Designing a small binder for a putative redoxin

The target is a putative redoxin from Actinomycetes, and the sequence used may be a single domain of it. Its binding site spans a strand, the adjoining loop and a helix. All structures and outcomes here are predicted by computer, and none has been checked by experiment.

Target sequence: MDSTQTPTVTLITKPGCHLCTLARDVVVRVTGELGVGFEEQSLPDIADPDPMWWEQIPVTLIDGETHDYWRVSERRLRSELSQRMGTARSA

Starting binder, 94 residues: SFYILKLGDRILNKAPKFVKKYEEAGDEERLNLYLRAKDVVMDVMDYYKNPRKRKKVIDEKEVERLLEELEKAVEEDDEKKLREVAKKLEKILN

Folding the sequences together gives this model.
């Protein structure tokens, strides 16, 4: 099962969240351009979430690991996704 | 660099109450200032966590000093110092 996989970005949001709208725009654009998976989860629906997430919405996870929150840096997101895709172009 | 990562974590744990406060108050300028501070702390931590991303040599003691000032600025909700220190850290990292 450890075959080649692209990473998955998960955006943790809540209803009525302005920062979530801004973060979604960045994440959807970047993941679409890089061809990586994207999903969104609503924090009220998550069982036993990280307690810090209630204060960090929206939270951007890459393969379940917290990457960024409140707003997402496009630069850091591209860099991390490119690294995980096995692209070591600037090494 | 463990100390820098520890400082970064401390700052990131102190910022949420101010982000919540200013988001609820509709104070976009203060909110953006805390978001900027969070972004630059994350950039610093990323630099030290990922050796392959270290494009230039930076003065680790200067980074430590600035993070200590940033932590204090967050603790005191000091708008002027937050802006000043965040700018300095951004310049160090590009």
């Amino acid at each position: 099962m450890d075959s080649t996989q692209t990473p998955t970005v998960t955006l943790i949001t809540k209803p009525g969240c302005h920062l979530c709208t801004l973060a979604r725009d960045v994440v959807v654009r970047v993941t679409g351009e890089l061809g990586v998976g994207f999903e969104e989860q609503s924090l009220p629906d998550i069982a036993d979430p990280d307690p810090m997430w209630w204060e960090q919405i929206p939270v951007t996870l890459i393969d379940g690991e917290t990457h960024d929150y409140w707003r997402v840096s496009e630069r850091r997101l591209r860099s991390e996704l490119s690294q995980r895709m096995g692209t070591a172009r600037s090494a | 660099s463990f100390y820098i990562l520890k400082l970064g974590d401390r700052i990131l744990n102190k910022a949420p109450k101010f982000v919540k406060k200013y988001e609820e108050a509709g104070d976009e300028e203060r909110l953006n200032l805390y978001l900027r501070a969070k972004d630059v702390v994350m950039d610093v931590m990323d630099y030290y966590k990922n050796p392959r991303k270290r494009k230039k040599v930076i003065d680790e003691k200067e980074v430590e000093r600035l993070l200590e000032e940033l932590e204090k600025a967050v603790e005191e909700d000091d708008e002027k110092k937050l802006r000043e220190v965040a700018k300095k850290l951004e310049k160090i990292l590009n």

The site includes the target's Asp68 and Tyr69 in the strand, Trp70 and Arg71 in the loop, and Arg75, Arg76, Ser79 and Gln83 in the helix. The binder meets it with its first two helices and a loop. Each round makes replacements in the baseline, the best design so far, and is compared with it.

1. The binder's Arg36, in helix 2, grazes the target's Arg71, while its loop residue Lys53 hydrogen-bonds to Ser79 and forms a salt bridge with Glu80. Evaluate R36Y with K53L: better binder, worse binder, or equivalent? A much worse binder is predicted, with no reliable pose. Leucine cannot make the lysine's polar contacts, which may explain the loss, though Tyr36 could contribute. The starting design remains the baseline.

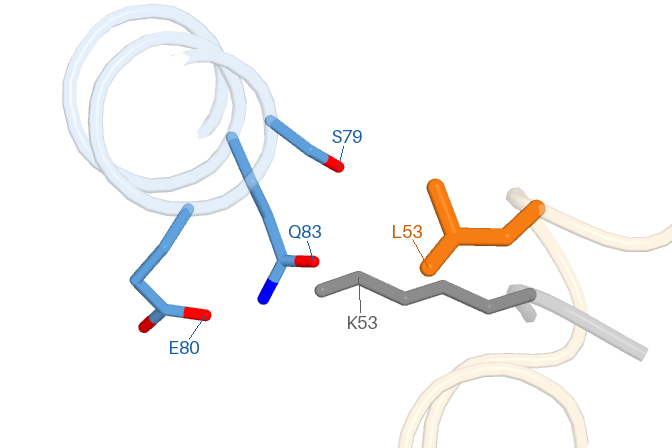
K53L near the target's Ser79, Glu80 and Gln83, with the old side chain in gray, the new one in orange and target residues in blue. Here and below, any dashes link polar atoms that lie close in one sampled model; a bond that most other predictions lack is treated as absent in the text.

2. In helix 2, the binder's Lys38 pairs with the target's Asp68, hydrogen-bonds to the backbone of Tyr69 and Arg71, and rests against Tyr69 and Trp70. The binder's Asp43 forms salt bridges with Arg75 and Arg76. Would the binder be expected to bind better or worse after K38R and D43N? Far worse, apparently, and no convincing complex emerges. Arginine keeps the charge but may not fit where lysine's small tip does, and asparagine cannot form salt bridges. Both are dropped.

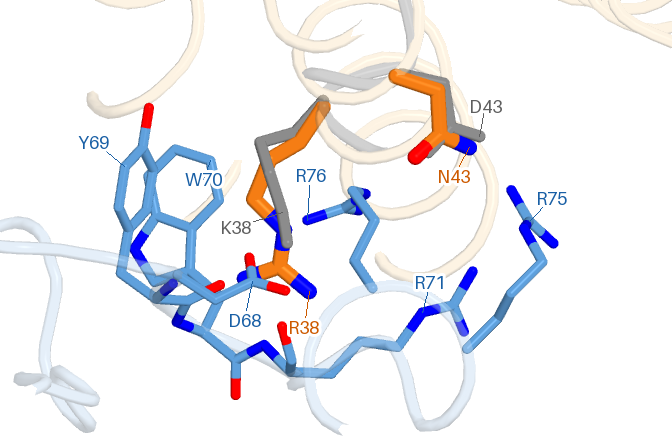
K38R and D43N laid onto the earlier pose, beside the target's Asp68 to Arg71, Arg75 and Arg76.

3. The binder's Pro16, in helix 1, lies against the target's Trp70, and Lys38 holds Asp68 and the nearby backbone. Predict the outcome of P16Y and K38E on complex formation. It is predicted to be strongly disfavoured, leaving no dependable pose. Glutamate probably repels Asp68, and it cannot donate hydrogen bonds to backbone carbonyls. The tyrosine's share is unknown, and neither is kept.

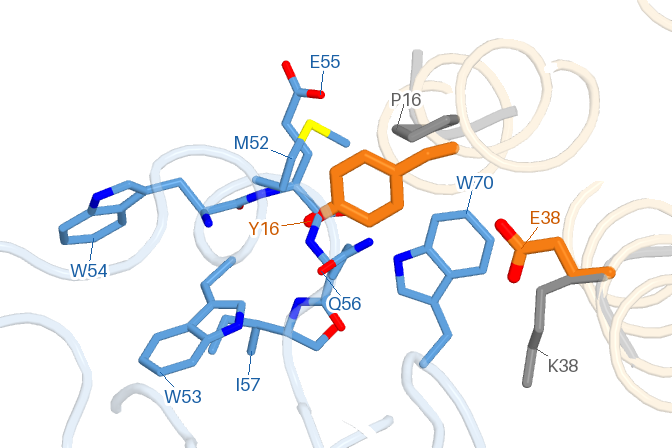
K38E and P16Y laid onto the earlier pose, with the target's Met52 to Ile57 and Trp70.

4. Along helix 2, the binder's Leu35 sits against the target's Trp70 and Arg71, Asp39 pairs with Arg71 and Arg76, and Asp43 with Arg75 and Arg76. Following L35I, D39R and D43N, how does the binder compare with the baseline? It is predicted to bind far worse. The pose shifts, and although Ile35 keeps the same partners, Arg39 and Asn43 only brush Arg76. Removing acids and adding a positive charge opposite a cluster of arginines is the likely cause. The baseline stands.

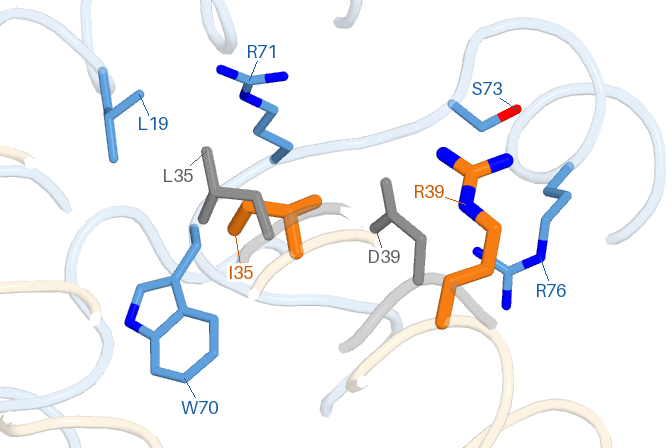
D39R and L35I with the target's Leu19, Trp70, Arg71, Ser73 and Arg76.

5. The binder's Asp39 pairs with the target's Arg71 and Arg76 but also lies near the like-charged Asp68, and its loop residue Arg52 leans on Gln83. Should D39N with R52Q be avoided? Yes, predicted binding drops sharply, and the pose becomes uncertain. The salt bridges of Asp39 may be worth more than relief from the repulsion, although the loop replacement could also matter. Neither is adopted.

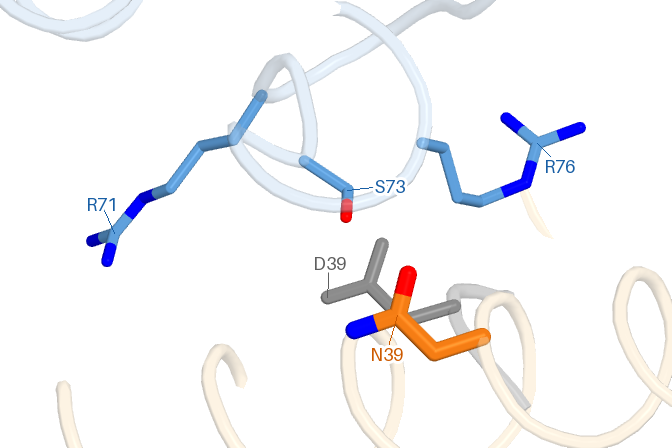
D39N beside the target's Arg71, Ser73 and Arg76.

6. In helix 1, the binder's Lys6 has no lasting contact with the target, and Pro16 touches Trp70. Evaluate K6R with P16R: better, worse, or equivalent? A better binder is predicted. Arg16 still rests on Trp70 and now reaches the target's Glu55, packing against it and forming a salt bridge. Arg6 makes no steady contact, so position 16 is the likelier source of the gain. Elsewhere, the binder's Lys53 gains a hydrogen bond to Gln83 and Ala15 loosens from Trp70. This design becomes the baseline.

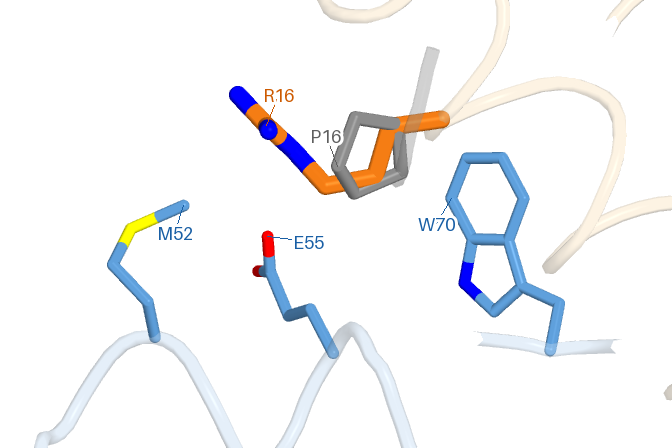
P16R with the target's Met52, Glu55 and Trp70.

7. The binder's Arg16 contacts the target's Glu55 and Trp70, Met42 in helix 2 lies on Asp68 and Arg76, and Asp43 pairs with Arg75 and Arg76. Would binding be better or worse after R16Y, M42D and D43W? Much worse, according to the prediction. Tyr16 keeps the packing but loses the salt bridge, and Trp43 finds no steady partner. Asp42 pairs with Arg76 at the price of sitting near Asp68. The lost charge pairs and new repulsion probably outweigh that gain, and all are discarded.

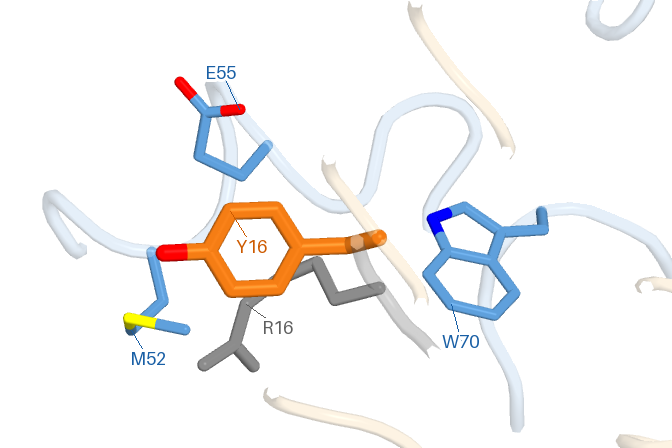
R16Y with the target's Met52, Glu55 and Trp70.

8. The binder's Leu12, in helix 1, skims the target's Tyr69 and Trp70, Leu35 rests on Trp70 and Arg71, and Asp43 pairs with Arg75 and Arg76. Predict how L12F, L35A and D43K affect complex formation. It is predicted to be heavily disfavoured, with no trustworthy pose. Alanine probably leaves a gap beside Trp70, and lysine would bring a positive charge up to the arginines. The effect of Phe12 cannot be separated out, and the baseline is unchanged.

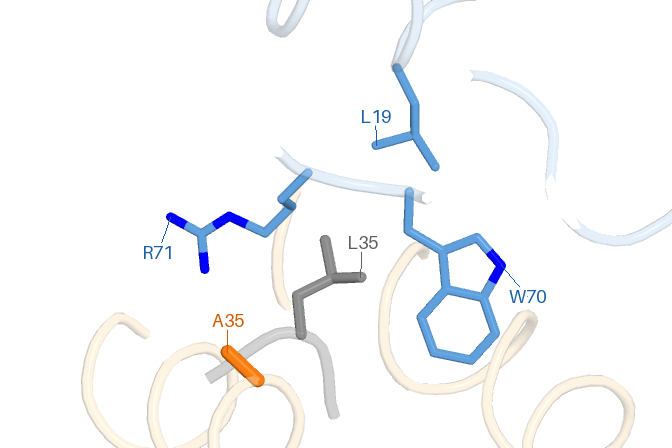
L35A near the target's Leu19, Trp70 and Arg71.

9. The binder's Leu12 lightly touches the target's Tyr69 and Trp70, Arg16 engages Glu55 and Trp70, and Arg36 grazes Arg71. Following L12Y, R16V and R36Q, how does the binder compare with the baseline? It is expected to bind worse. Tyr12 packs against the target's Met52, Gln56, Tyr69 and Trp70, while Gln36 remains marginal. Val16 keeps its neighbours but cannot pair with Glu55, and the binder's Asp39 loses its salt bridge to Arg76 as Asp46 gains one. The extra packing seems not to repay the losses, and none is kept.

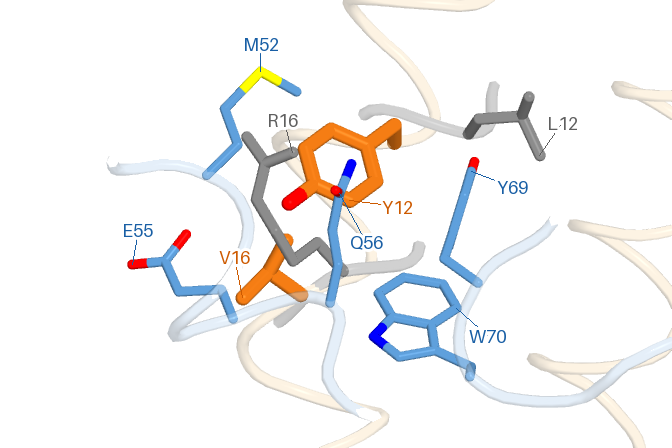
L12Y and R16V with the target's Met52, Glu55, Gln56, Tyr69 and Trp70.

10. The binder's Ala15 in helix 1, Asn32 in helix 2 and Arg52 in the loop make only glancing contact with the target's Trp70, Arg71 and Gln83, respectively. Should A15N, N32Q and R52S together be avoided? Yes, predicted binding falls steeply. Gln32 gains a hydrogen bond to Arg71, while Asn15 and Ser52 have no steady partners. These small contact changes do not explain so large a loss. The baseline stays.

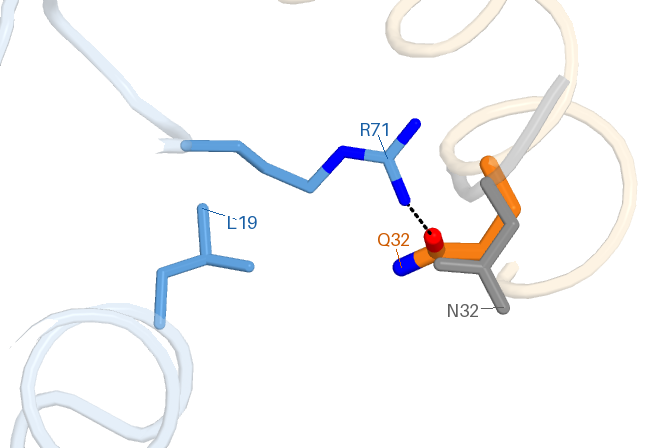
N32Q beside the target's Leu19 and Arg71.

11. The binder's Lys38 grips the target's Asp68 and the backbone of Tyr69 and Arg71, and Met42 lies on Asp68 and Arg76. Evaluate K38R with M42D: better, worse, or equivalent? The prediction is a far worse binder with no settled pose. Each replacement has already appeared in an unfavourable combination, but never alone. A poorly fitting arginine and an acid next to Asp68 are both plausible causes, and both are set aside.

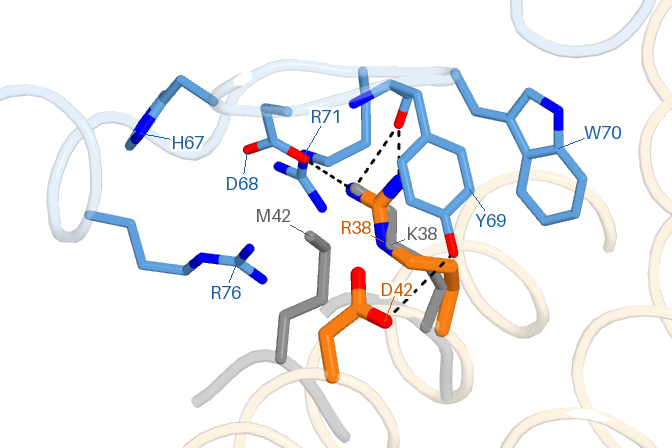
K38R and M42D with the target's His67 to Arg71 and Arg76.

12. The binder's Leu12 just reaches the target's Tyr69 and Trp70, and Met42 rests on Asp68 and Arg76. Would the binder bind better or worse after L12A and M42F? Better, the prediction suggests. Phe42 keeps the methionine's partners and adds Tyr69, while Ala12 stays peripheral. A broad ring probably covers this patch more fully, though the smaller residue at 12 may help too. The binder's Arg16 loses some packing on Glu55 but keeps the salt bridge. Both replacements enter the baseline.

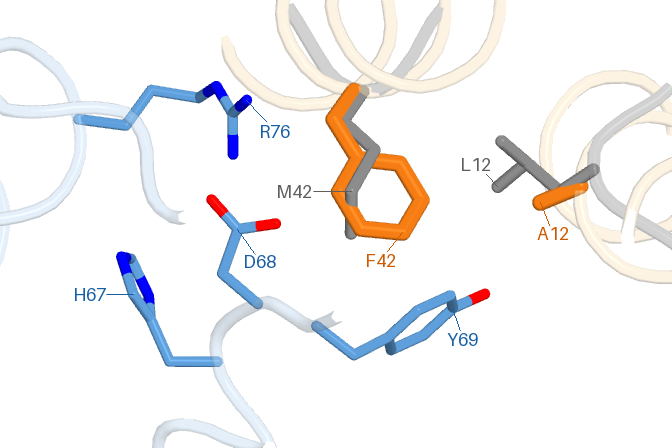
M42F and L12A with the target's His67, Asp68, Tyr69 and Arg76.

13. In helix 1, the binder's Asp9 and Lys20 have no steady target contact, and Glu23 brushes the target's Leu19. Predict the outcome of D9E, K20T and E23L on complex formation. It is predicted to be favoured. Leu23 packs against the target's His18 and Leu19, Thr20 grazes Glu55, and Glu9 stays clear. A nonpolar side chain beside Leu19 is the likeliest benefit, and the gain comes despite the binder's Asp39 losing its salt bridge to Arg76. All three are carried forward.

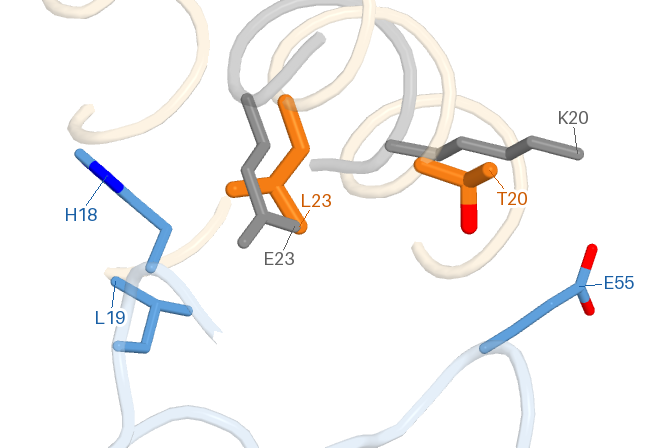
E23L and K20T with the target's His18, Leu19 and Glu55.

14. The binder's Glu79 and Lys87 lie in helix 4, and neither holds any contact with the target. Following E79P and K87E, how does the binder compare with the baseline? It is predicted to bind comparably. The new residues also stay off the interface, which probably explains the tolerance, although the binder's Asn50 and Lys53 lose their contacts with Gln83. The baseline is retained.

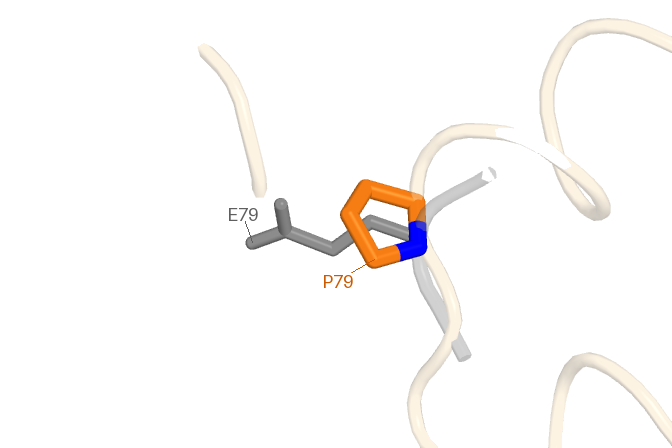
E79P, with no target residue close enough to be drawn.

15. In the current baseline, the binder's Arg16 lies against the target's Met52, Glu55, Gln56 and Trp70 and pairs with Glu55, while Leu35 nestles among Leu19, Trp70 and Arg71. Should R16N with L35Y be avoided? Yes, a large drop in binding is predicted. Asn16 hydrogen-bonds to Trp70 and the Glu55 backbone but gives up the salt bridge and much of the packing. Tyr35 loses Leu19, and the binder's Lys38 loses its bond to the Arg71 backbone. The new hydrogen bonds appear to be poor compensation, and neither replacement is kept.

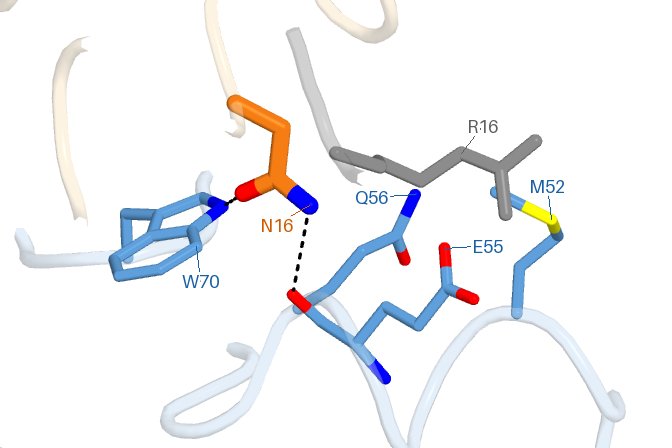
R16N with the target's Met52, Glu55, Gln56 and Trp70.

16. In helix 2, the binder's Leu31 skims the target's His18 and Leu19, and Leu35 contacts Leu19, Trp70 and Arg71. Evaluate L31K with L35I: better, worse, or equivalent? A worse binder is expected. Lys31 makes no steady contact, Ile35 keeps Trp70 and Arg71 but loses Leu19, and the binder's Leu23 slips off His18. Both replacements may loosen the nonpolar cluster around Leu19, and the baseline holds.

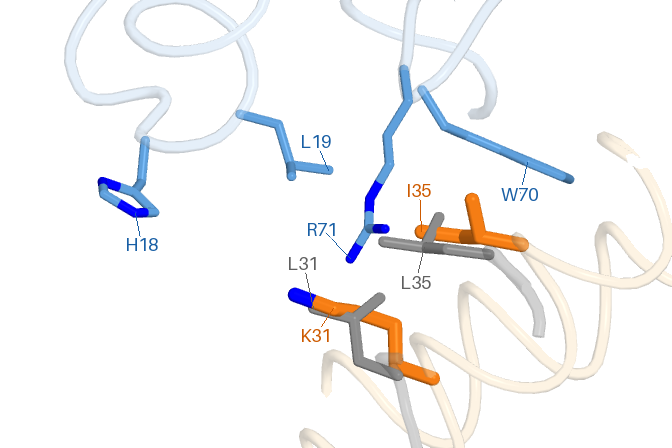
L35I and L31K with the target's His18, Leu19, Trp70 and Arg71.

17. The binder's Phe42 covers the target's Asp68, Tyr69 and Arg76, and Lys53 hydrogen-bonds to Ser79 and leans on Gln83. Would binding be better or worse after F42M and K53Y? Worse, by prediction. Met42 misses Tyr69, Tyr53 only brushes Arg75, and Lys38 again loses its bond to the Arg71 backbone. The binder's Arg52 steps in with hydrogen bonds to Ser79 and Gln83, apparently not enough. This fits a preference for phenylalanine at 42 without isolating it. Neither is adopted.

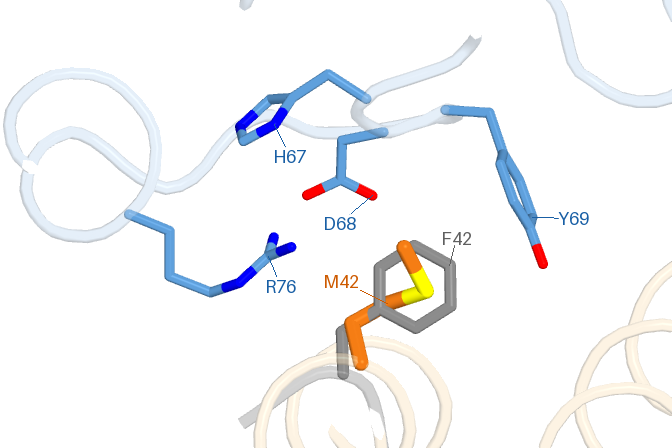
F42M with the target's His67, Asp68, Tyr69 and Arg76.

18. The binder's Arg16 spans the target's Met52, Glu55, Gln56 and Trp70, Asn32 grazes Arg71, and Lys38 binds Asp68 and the adjacent backbone. Predict the outcome of R16H, N32H and K38I on complex formation. It is predicted to be disfavoured. His16 hydrogen-bonds to and packs on Trp70, His32 meets the target's Leu22, and Ile38 rests on Trp70 and Arg71. The salt bridges to Glu55 and Asp68 and the lysine's backbone bonds are gone, probably outweighing the binder's Asp39 regaining Arg76. The baseline is unchanged.

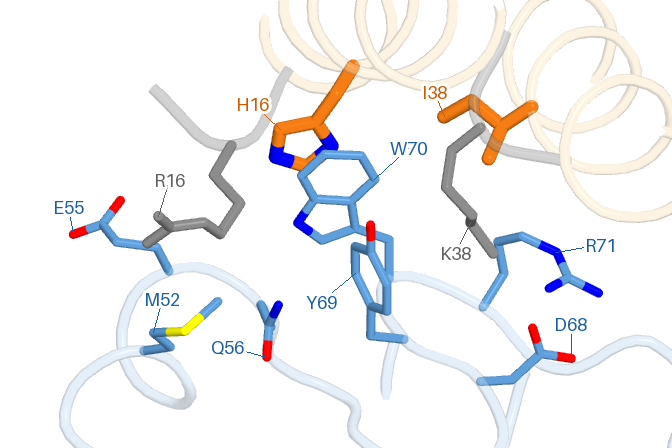
K38I and R16H with the target's Met52, Glu55, Gln56 and Asp68 to Arg71.

The best design overall comes from round 13 and carries K6R, D9E, L12A, P16R, K20T, E23L and M42F. It is predicted to bind far better than the starting design, and its interface is modelled with confidence.

Final sequence: SFYILRLGERIANKARKFVTKYLEAGDEERLNLYLRAKDVVFDVMDYYKNPRKRKKVIDEKEVERLLEELEKAVEEDDEKKLREVAKKLEKILN

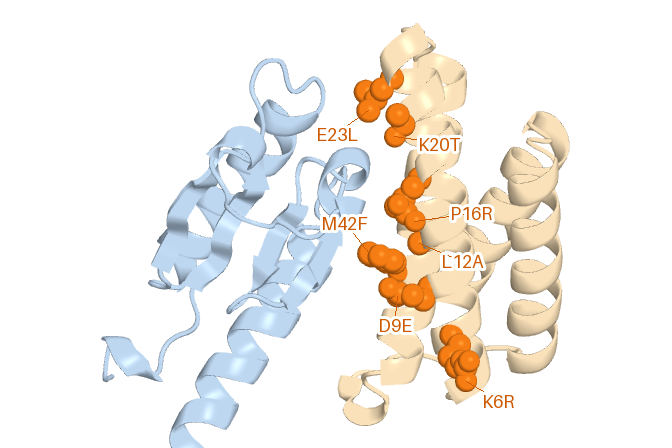
The whole final complex, with the target in pale blue, the binder in pale orange and side chains that differ from the start as orange spheres.

Because replacements always come in groups, the preferences at single positions are inferences. The predictions favour a binder that surrounds the target's Trp70 with Val19, Leu35 and the long side chains of Arg16 and Lys38. Arginine at 16 also pairs with Glu55, and lysine at 38 suits Asp68 and the neighbouring backbone. Leucines at binder positions 23 and 35 cover the target's Leu19, and phenylalanine at 42 lies across Asp68, Tyr69 and Arg76. The target's Arg71, Arg75 and Arg76 call for acids, supplied by Asp39, Asp43 and Asp46. At the edges, the binder's Glu28 hydrogen-bonds to His18, Asn50 to Gln83 and Lys53 to Ser79.

The predictions argue against neutral or positive residues at binder positions 39 and 43, an acid at 38 or 42 beside the target's Asp68, and giving up Arg16, Leu35 or Lys53. Even close substitutes, such as arginine for Lys38 or isoleucine for Leu35, appear only in designs predicted to bind worse.